# Fitting a nanobody to a STAS domain

An arginine stands out on one helix of the target, a STAS domain-containing protein, placing a positive charge beside a patch of leucines, methionines and serines. The binder is a nanobody aimed at this patch. All structures and mutation effects here come from computation, not experiment.

Target: MTSTPRPDTAAETTAAGENRLHIPLHGDLDHENADTLVRDVTARLAARPGASDLRLDCAGLGHIDSMGLSALLMIHRHARAARVRLHLDDRPAHLERLLRLTGTLDHLTGQGGTQRGTEASQAEAPTDGPS

Starting nanobody: QVQLVESGGGLVQAGGSLRLSCAASGSTFGLMLTGWYRQAPGKQRELVATILSSGMTLYADSVKGRFTISRDNAKNTVYLQMNSLKPEDTAVYYCRHLLLRGGDYDDYWGQGTQVTVSS

Numbering is sequential along each chain, not by an antibody scheme; the arginine is Arg77. At the start, the binder's CDR2 loop lays Leu52 and Met56 against target Ser70 and Leu73. CDR1 and CDR3 reach the target helix bearing Leu98, Leu101 and Thr102. Each trial modifies the reference, the best design so far.

## Trial 1: L52Y+L98M+Y105S

Q: What does L52Y+L98M+Y105S do to the starting design?

A: It is predicted to bind far worse. In the reference, binder Leu52 rests against target Leu69, Ser70 and Leu73, while binder Leu98 and Tyr105 both meet target Leu101. The variant cannot be placed reliably, so crowding by the new tyrosine and lost packing at 105 are only possibilities.

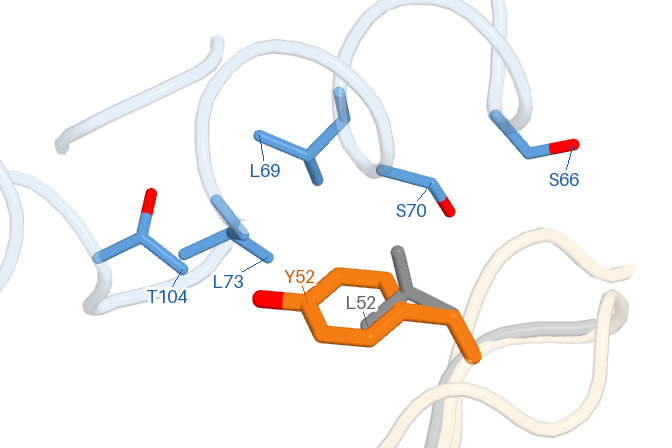
L52Y overlaid on the reference pose, with the old side chain gray, the new one orange, and target residues including Leu69, Ser70 and Leu73 blue. Dashes in these pictures mark polar contacts in a single prediction; a bond that most other predictions lack is treated as absent in the text.

## Trial 2: L52Q+S54T+Y105F

Q: How does L52Q+S54T+Y105F compare?

A: It is expected to reduce affinity sharply, and no trustworthy pose emerges. Glutamine puts a polar amide where binder Leu52 meets target leucines, and threonine adds a branch where binder Ser54 hydrogen-bonds to target Ser70. Either might be costly, as might removing the binder's Tyr105 hydroxyl.

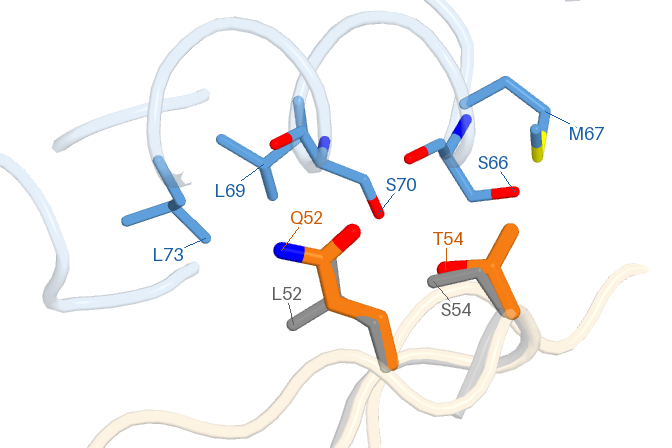
L52Q+S54T overlaid on the reference pose, near target Ser66, Leu69, Ser70 and Leu73.

## Trial 3: M32F

Q: What happens when M32F puts a ring in CDR1?

A: The design is predicted to bind better and becomes the reference. Binder Met32 touches target Asp65, Ser66 and Leu98; phenylalanine keeps these and adds target Leu69 and Thr102, although binder Leu98 loses its packing against that threonine. The broad, rigid ring probably fills the space between the helices more completely.

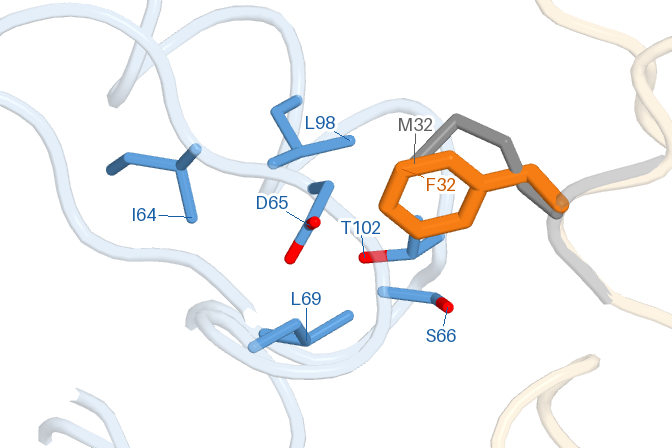
M32F with the old binder overlaid on the new pose, among target Asp65, Ser66, Leu69, Leu98 and Thr102.

## Trial 4: F32Y+M56L+Y105G

Q: What follows from F32Y+M56L+Y105G?

A: Predicted binding is far worse, and the pose moves. Binder Tyr32 keeps the ring's contacts and adds hydrogen bonds to the backbone of target Ile64 and Asp65. However, binder Leu56 loses methionine's reach to target Met74 and Arg77, and Gly105 gives up packing against target Leu98 and Leu101. These losses may outweigh the new bonds.

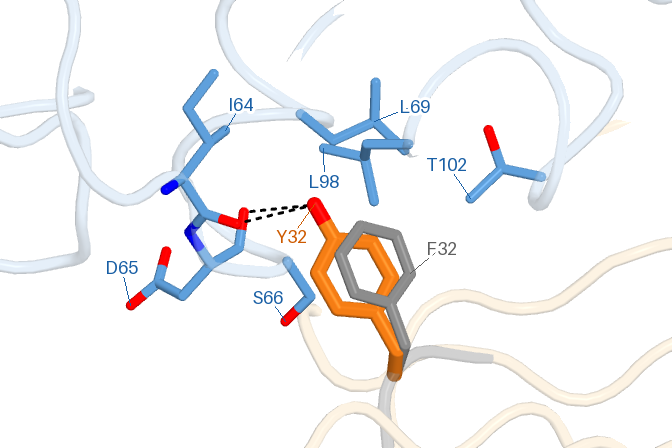
F32Y with the old binder overlaid on the new pose, beside target Ile64, Asp65 and Leu69.

## Trial 5: D107S

Q: Does removing a CDR3 charge with D107S matter?

A: Predicted affinity is about the same, so the reference stays. Binder Asp107 has no lasting target contact, and serine only grazes target Asp128. Other binder residues gain contacts with Pro126 and Gly129 in the target's tail, apparently to little effect.

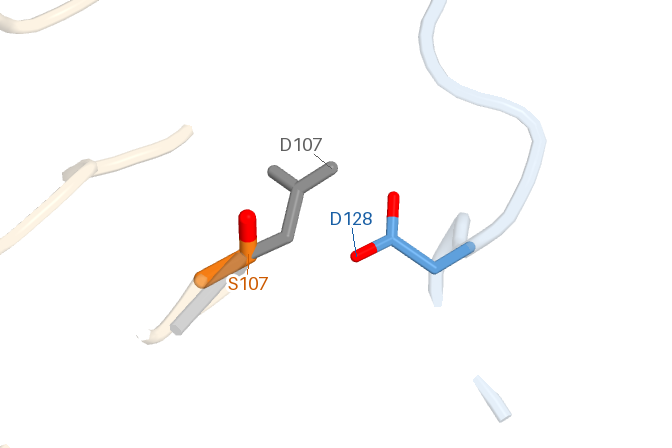
D107S near target Asp128.

## Trial 6: S54G+L99Y+G102R

Q: Where does S54G+L99Y+G102R leave the design?

A: It is predicted to bind about as well and is not kept. The pose shifts, and binder Gly54 loses serine's hydrogen bond to target Ser70, merely brushing target Ser66 and Met67. Binder positions 99 and 102 make no stable contact before or after. That hydrogen bond seems dispensable in this setting.

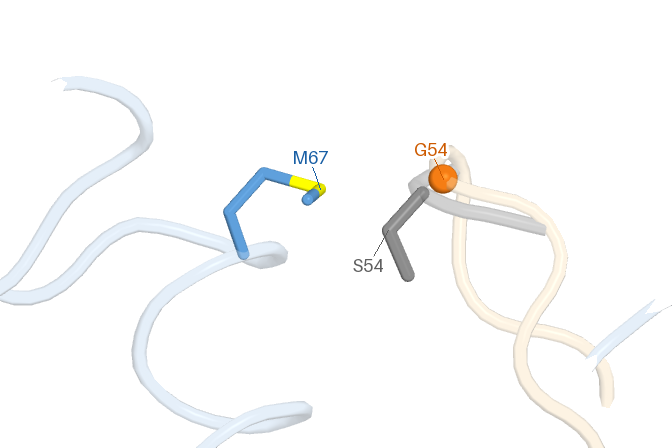
S54G with the old binder overlaid on the new pose, near target Met67.

## Trial 7: L33W

Q: How does the interface respond to L33W?

A: The mutation is expected to reduce affinity. Like binder Leu33, tryptophan rests on target Thr102, but the nanobody moves and its Leu58 gains contact with target Leu73. The larger side chain finds no new partner and may push the binder into a poorer fit.

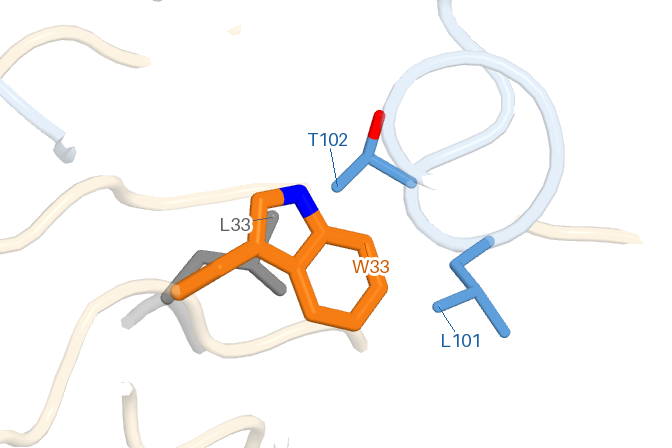
L33W beside target Leu101 and Thr102.

## Trial 8: M56F+D106E+D107S

Q: What is the effect of M56F+D106E+D107S?

A: It is expected to enhance affinity, and all three mutations enter the reference. Binder Phe56 covers the same target residues as methionine: Ser70, Leu73, Met74 and Arg77. Binder positions 106 and 107 remain without steady contact. A flat ring may fit this helix face more snugly, though the trial does not isolate it.

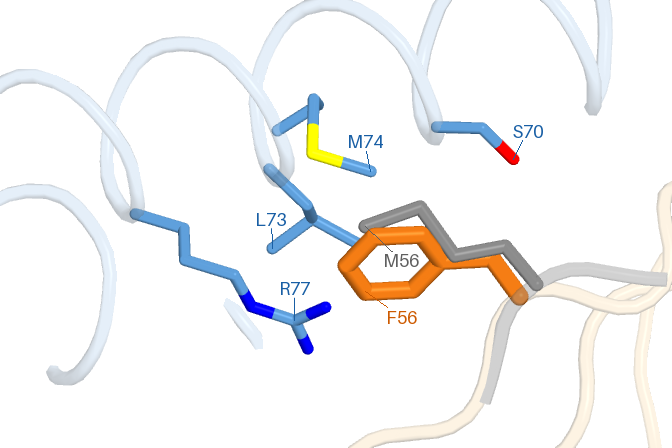
M56F against target Ser70, Leu73, Met74 and Arg77.

## Trial 9: L52M+L58E+L100P

Q: How does L52M+L58E+L100P fare?

A: It is predicted to bind far worse. Binder Met52 keeps leucine's partners, while Glu58 trades packing against target His107 for a salt bridge with target Arg77. Binder Pro100 loses a faint contact with target His63, and binder Tyr105 comes off target Leu101. Proline may distort CDR3, or a charge may suit position 58 poorly despite the bridge.

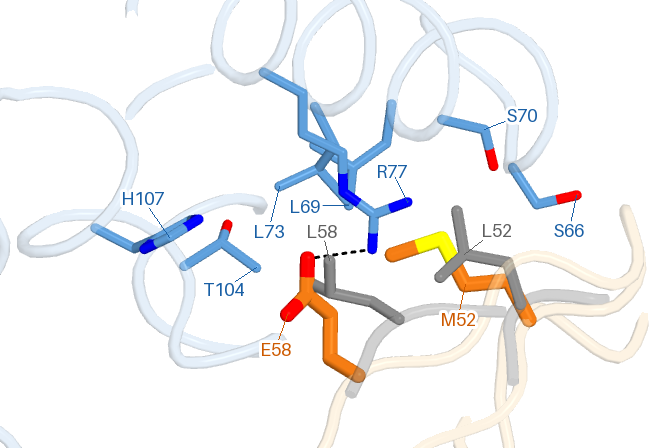
L52M+L58E with target Leu69, Leu73, Arg77 and His107.

## Trial 10: S53G+T57I+R96L

Q: What comes of replacing three polar residues through S53G+T57I+R96L?

A: The variant is predicted to bind better and becomes the reference. Binder positions 53, 57 and 96 lose hydrogen bonds to target Ser66, Arg77 and Leu101, respectively, keeping only light contact. Meanwhile, binder Tyr37 settles against target Thr102 and hydrogen-bonds to its backbone, and the backbone of binder Ser54 bonds to target Ser66. The mutations may work indirectly, by letting neighbors sit better.

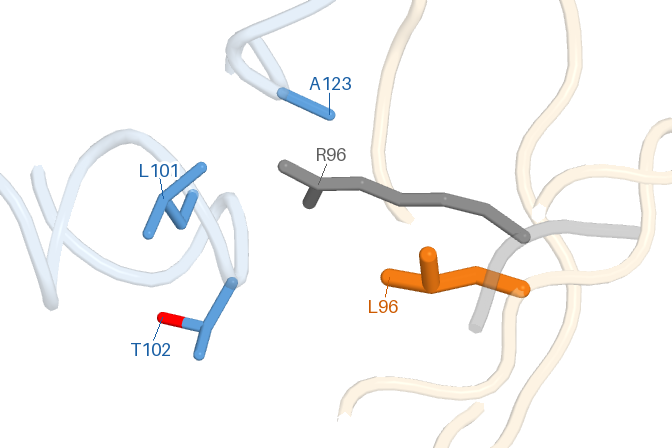
R96L near target Leu101, Thr102 and Ala123.

## Trial 11: S54N+F56T+L58Y

Q: What does S54N+F56T+L58Y do in CDR2?

A: It is expected to reduce affinity greatly, with a shifted pose. Binder Asn54 still touches target Met67 but loses the hydrogen bonds to target Ser66 and Ser70. Binder Thr56 no longer covers target Leu73, Met74 or Arg77. Binder Tyr58 adds contact with target Arg77 and a hydrogen bond to target His107, which apparently cannot compensate.

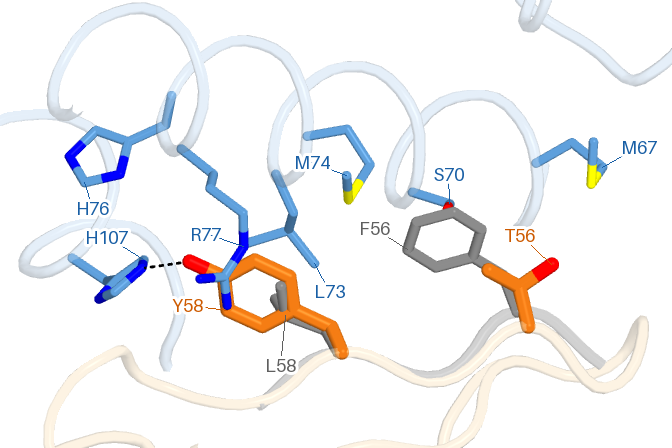
F56T+L58Y with the old binder overlaid on the new pose, beside target Leu73, Met74, Arg77 and His107.

## Trial 12: L98K

Q: What if L98K puts a lysine in CDR3?

A: Binding is predicted to be far worse, with no dependable pose. In the reference, binder Leu98 only skims target Leu98, Leu101 and Thr102. Those surroundings are largely nonpolar, so a lysine would probably shed water without finding an opposite charge.

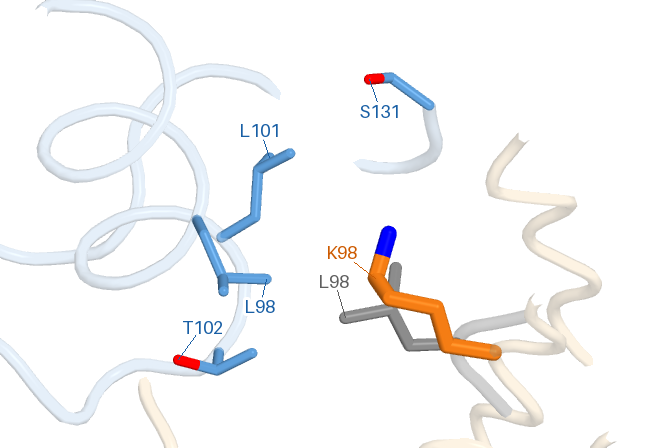
Binder mutation L98K near target Leu98, Leu101 and Thr102.

## Trial 13: L33Y+G53K+L58V

Q: How does L33Y+G53K+L58V measure against the reference?

A: It is predicted to bind much worse. Binder Tyr33 adds target Leu69 and Thr104 and a hydrogen bond to the backbone of target Thr102. The backbone of binder Lys53 bonds to target Ser66, and further backbone bonds appear elsewhere. The shorter binder Val58 keeps target Leu73 but loses target His107. With so much gained, the contacts do not readily explain the drop.

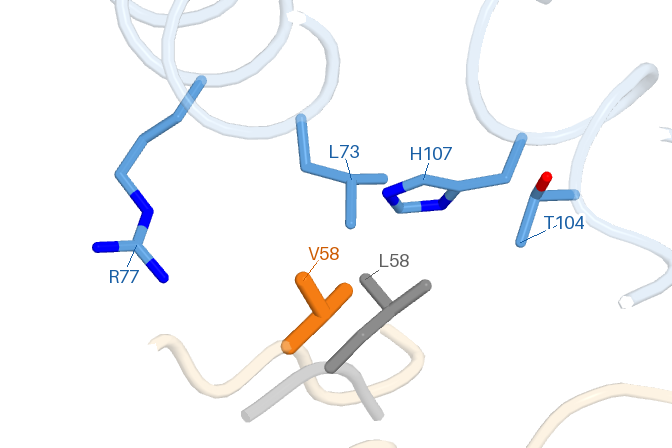
L58V near target Leu73, Arg77, Thr104 and His107.

## Trial 14: L52M+S54W+Y105M

Q: What results from L52M+S54W+Y105M?

A: A large loss of affinity is expected, and the variant's placement is uncertain. Tryptophan may be too bulky where binder Ser54 nestles against target Ser66, Met67 and Ser70. Flexible methionines might also cover the target's leucines less well than binder Leu52 and Tyr105 do.

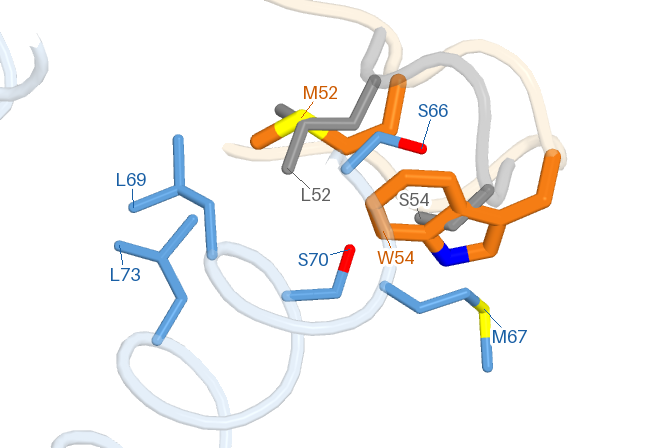
L52M+S54W overlaid on the reference pose, near target Ser66, Met67, Ser70 and Leu73.

## Trial 15: G30S+S54G+L58F

Q: How does the design do with G30S+S54G+L58F?

A: It is predicted to bind worse. Binder position 30 stays out of steady contact, and Phe58 keeps leucine's partners, target Leu73 and His107. Binder Gly54 loses the hydrogen bonds to target Ser66 and Ser70, though the backbones of binder Phe32 and Gly53 now bond to target Ser66. Since S54G is tolerated in trial 6, the cost may depend on context or come from the larger ring at 58.

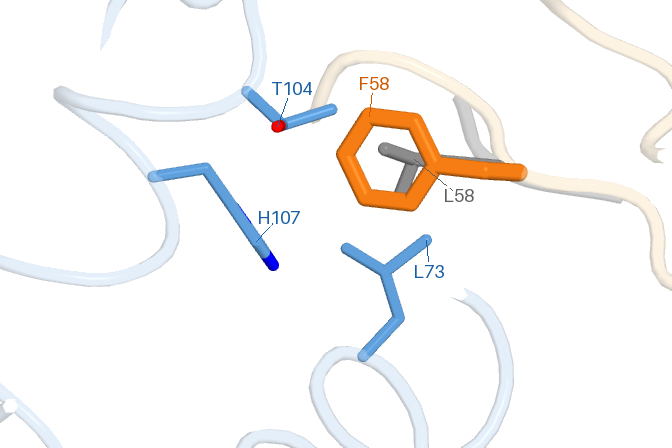
L58F beside target Leu73, Thr104 and His107.

## Trial 16: F32L+L98F+Y105R

Q: What does F32L+L98F+Y105R change?

A: It is expected to reduce affinity steeply, leaving no reliable pose. In the reference, all three binder positions border target Leu98. Shrinking one, enlarging another and charging the third plausibly disrupts this nonpolar cluster, but their separate effects are unknown.

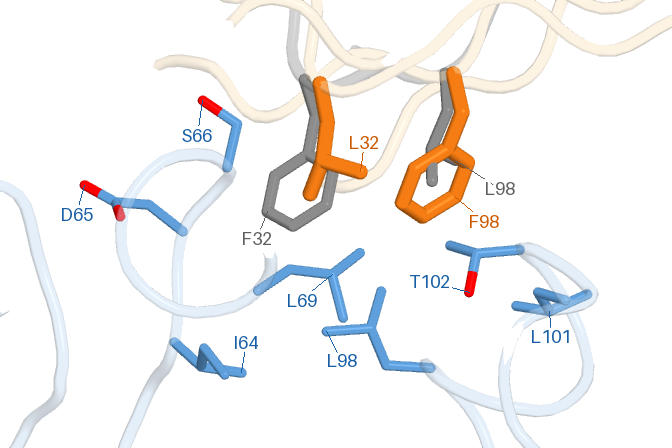
F32L+L98F with target Leu69, Leu98, Leu101 and Thr102.

## The resulting design

The best design is the reference from trial 10, carrying M32F+S53G+M56F+T57I+R96L+D106E+D107S. It is predicted to bind far better than the start, and its interface is modelled with confidence.

Final nanobody: QVQLVESGGGLVQAGGSLRLSCAASGSTFGLFLTGWYRQAPGKQRELVATILGSGFILYADSVKGRFTISRDNAKNTVYLQMNSLKPEDTAVYYCLHLLLRGGDYESYWGQGTQVTVSS

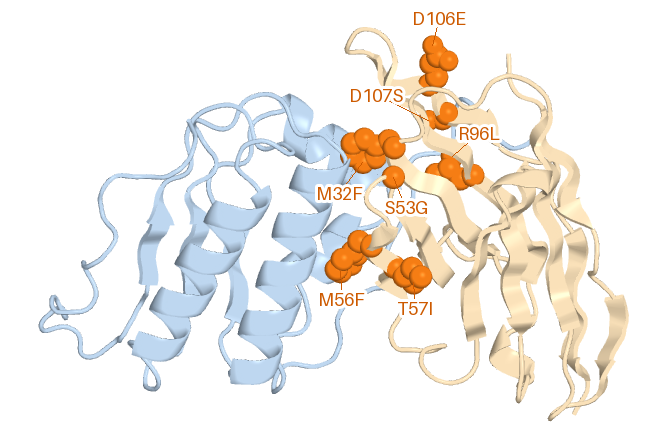
The final complex, with the target pale blue, the binder pale orange and side chains that differ from the start as orange spheres.

## What this target wants

The predictions favor nonpolar cover over the target's helices. Phenylalanine suits binder position 32, against target Leu69 and Leu98, and is the only gain traced to a single mutation. Along target Leu73, the favored binder set is Leu52, Phe56 and Leu58, with the ring extending to target Met74 and Arg77. Binder Leu33, Leu98 and Tyr105 face the target stretch from Leu98 to Thr102. Every variant replacing binder Leu52, Leu58 or Tyr105 is predicted to bind worse, though always alongside other mutations.

Polar contacts frame this core in the favored model: binder Ser54 with target Ser66 and Ser70, binder Tyr37 with the backbone of target Thr102, and binder Asp61 with target Arg80.

The predictions argue against tryptophan at binder position 33 and lysine at 98 and, less directly, against short side chains at 56 or 105. They also disfavor combinations that gain a hydrogen bond or salt bridge while giving up nonpolar packing.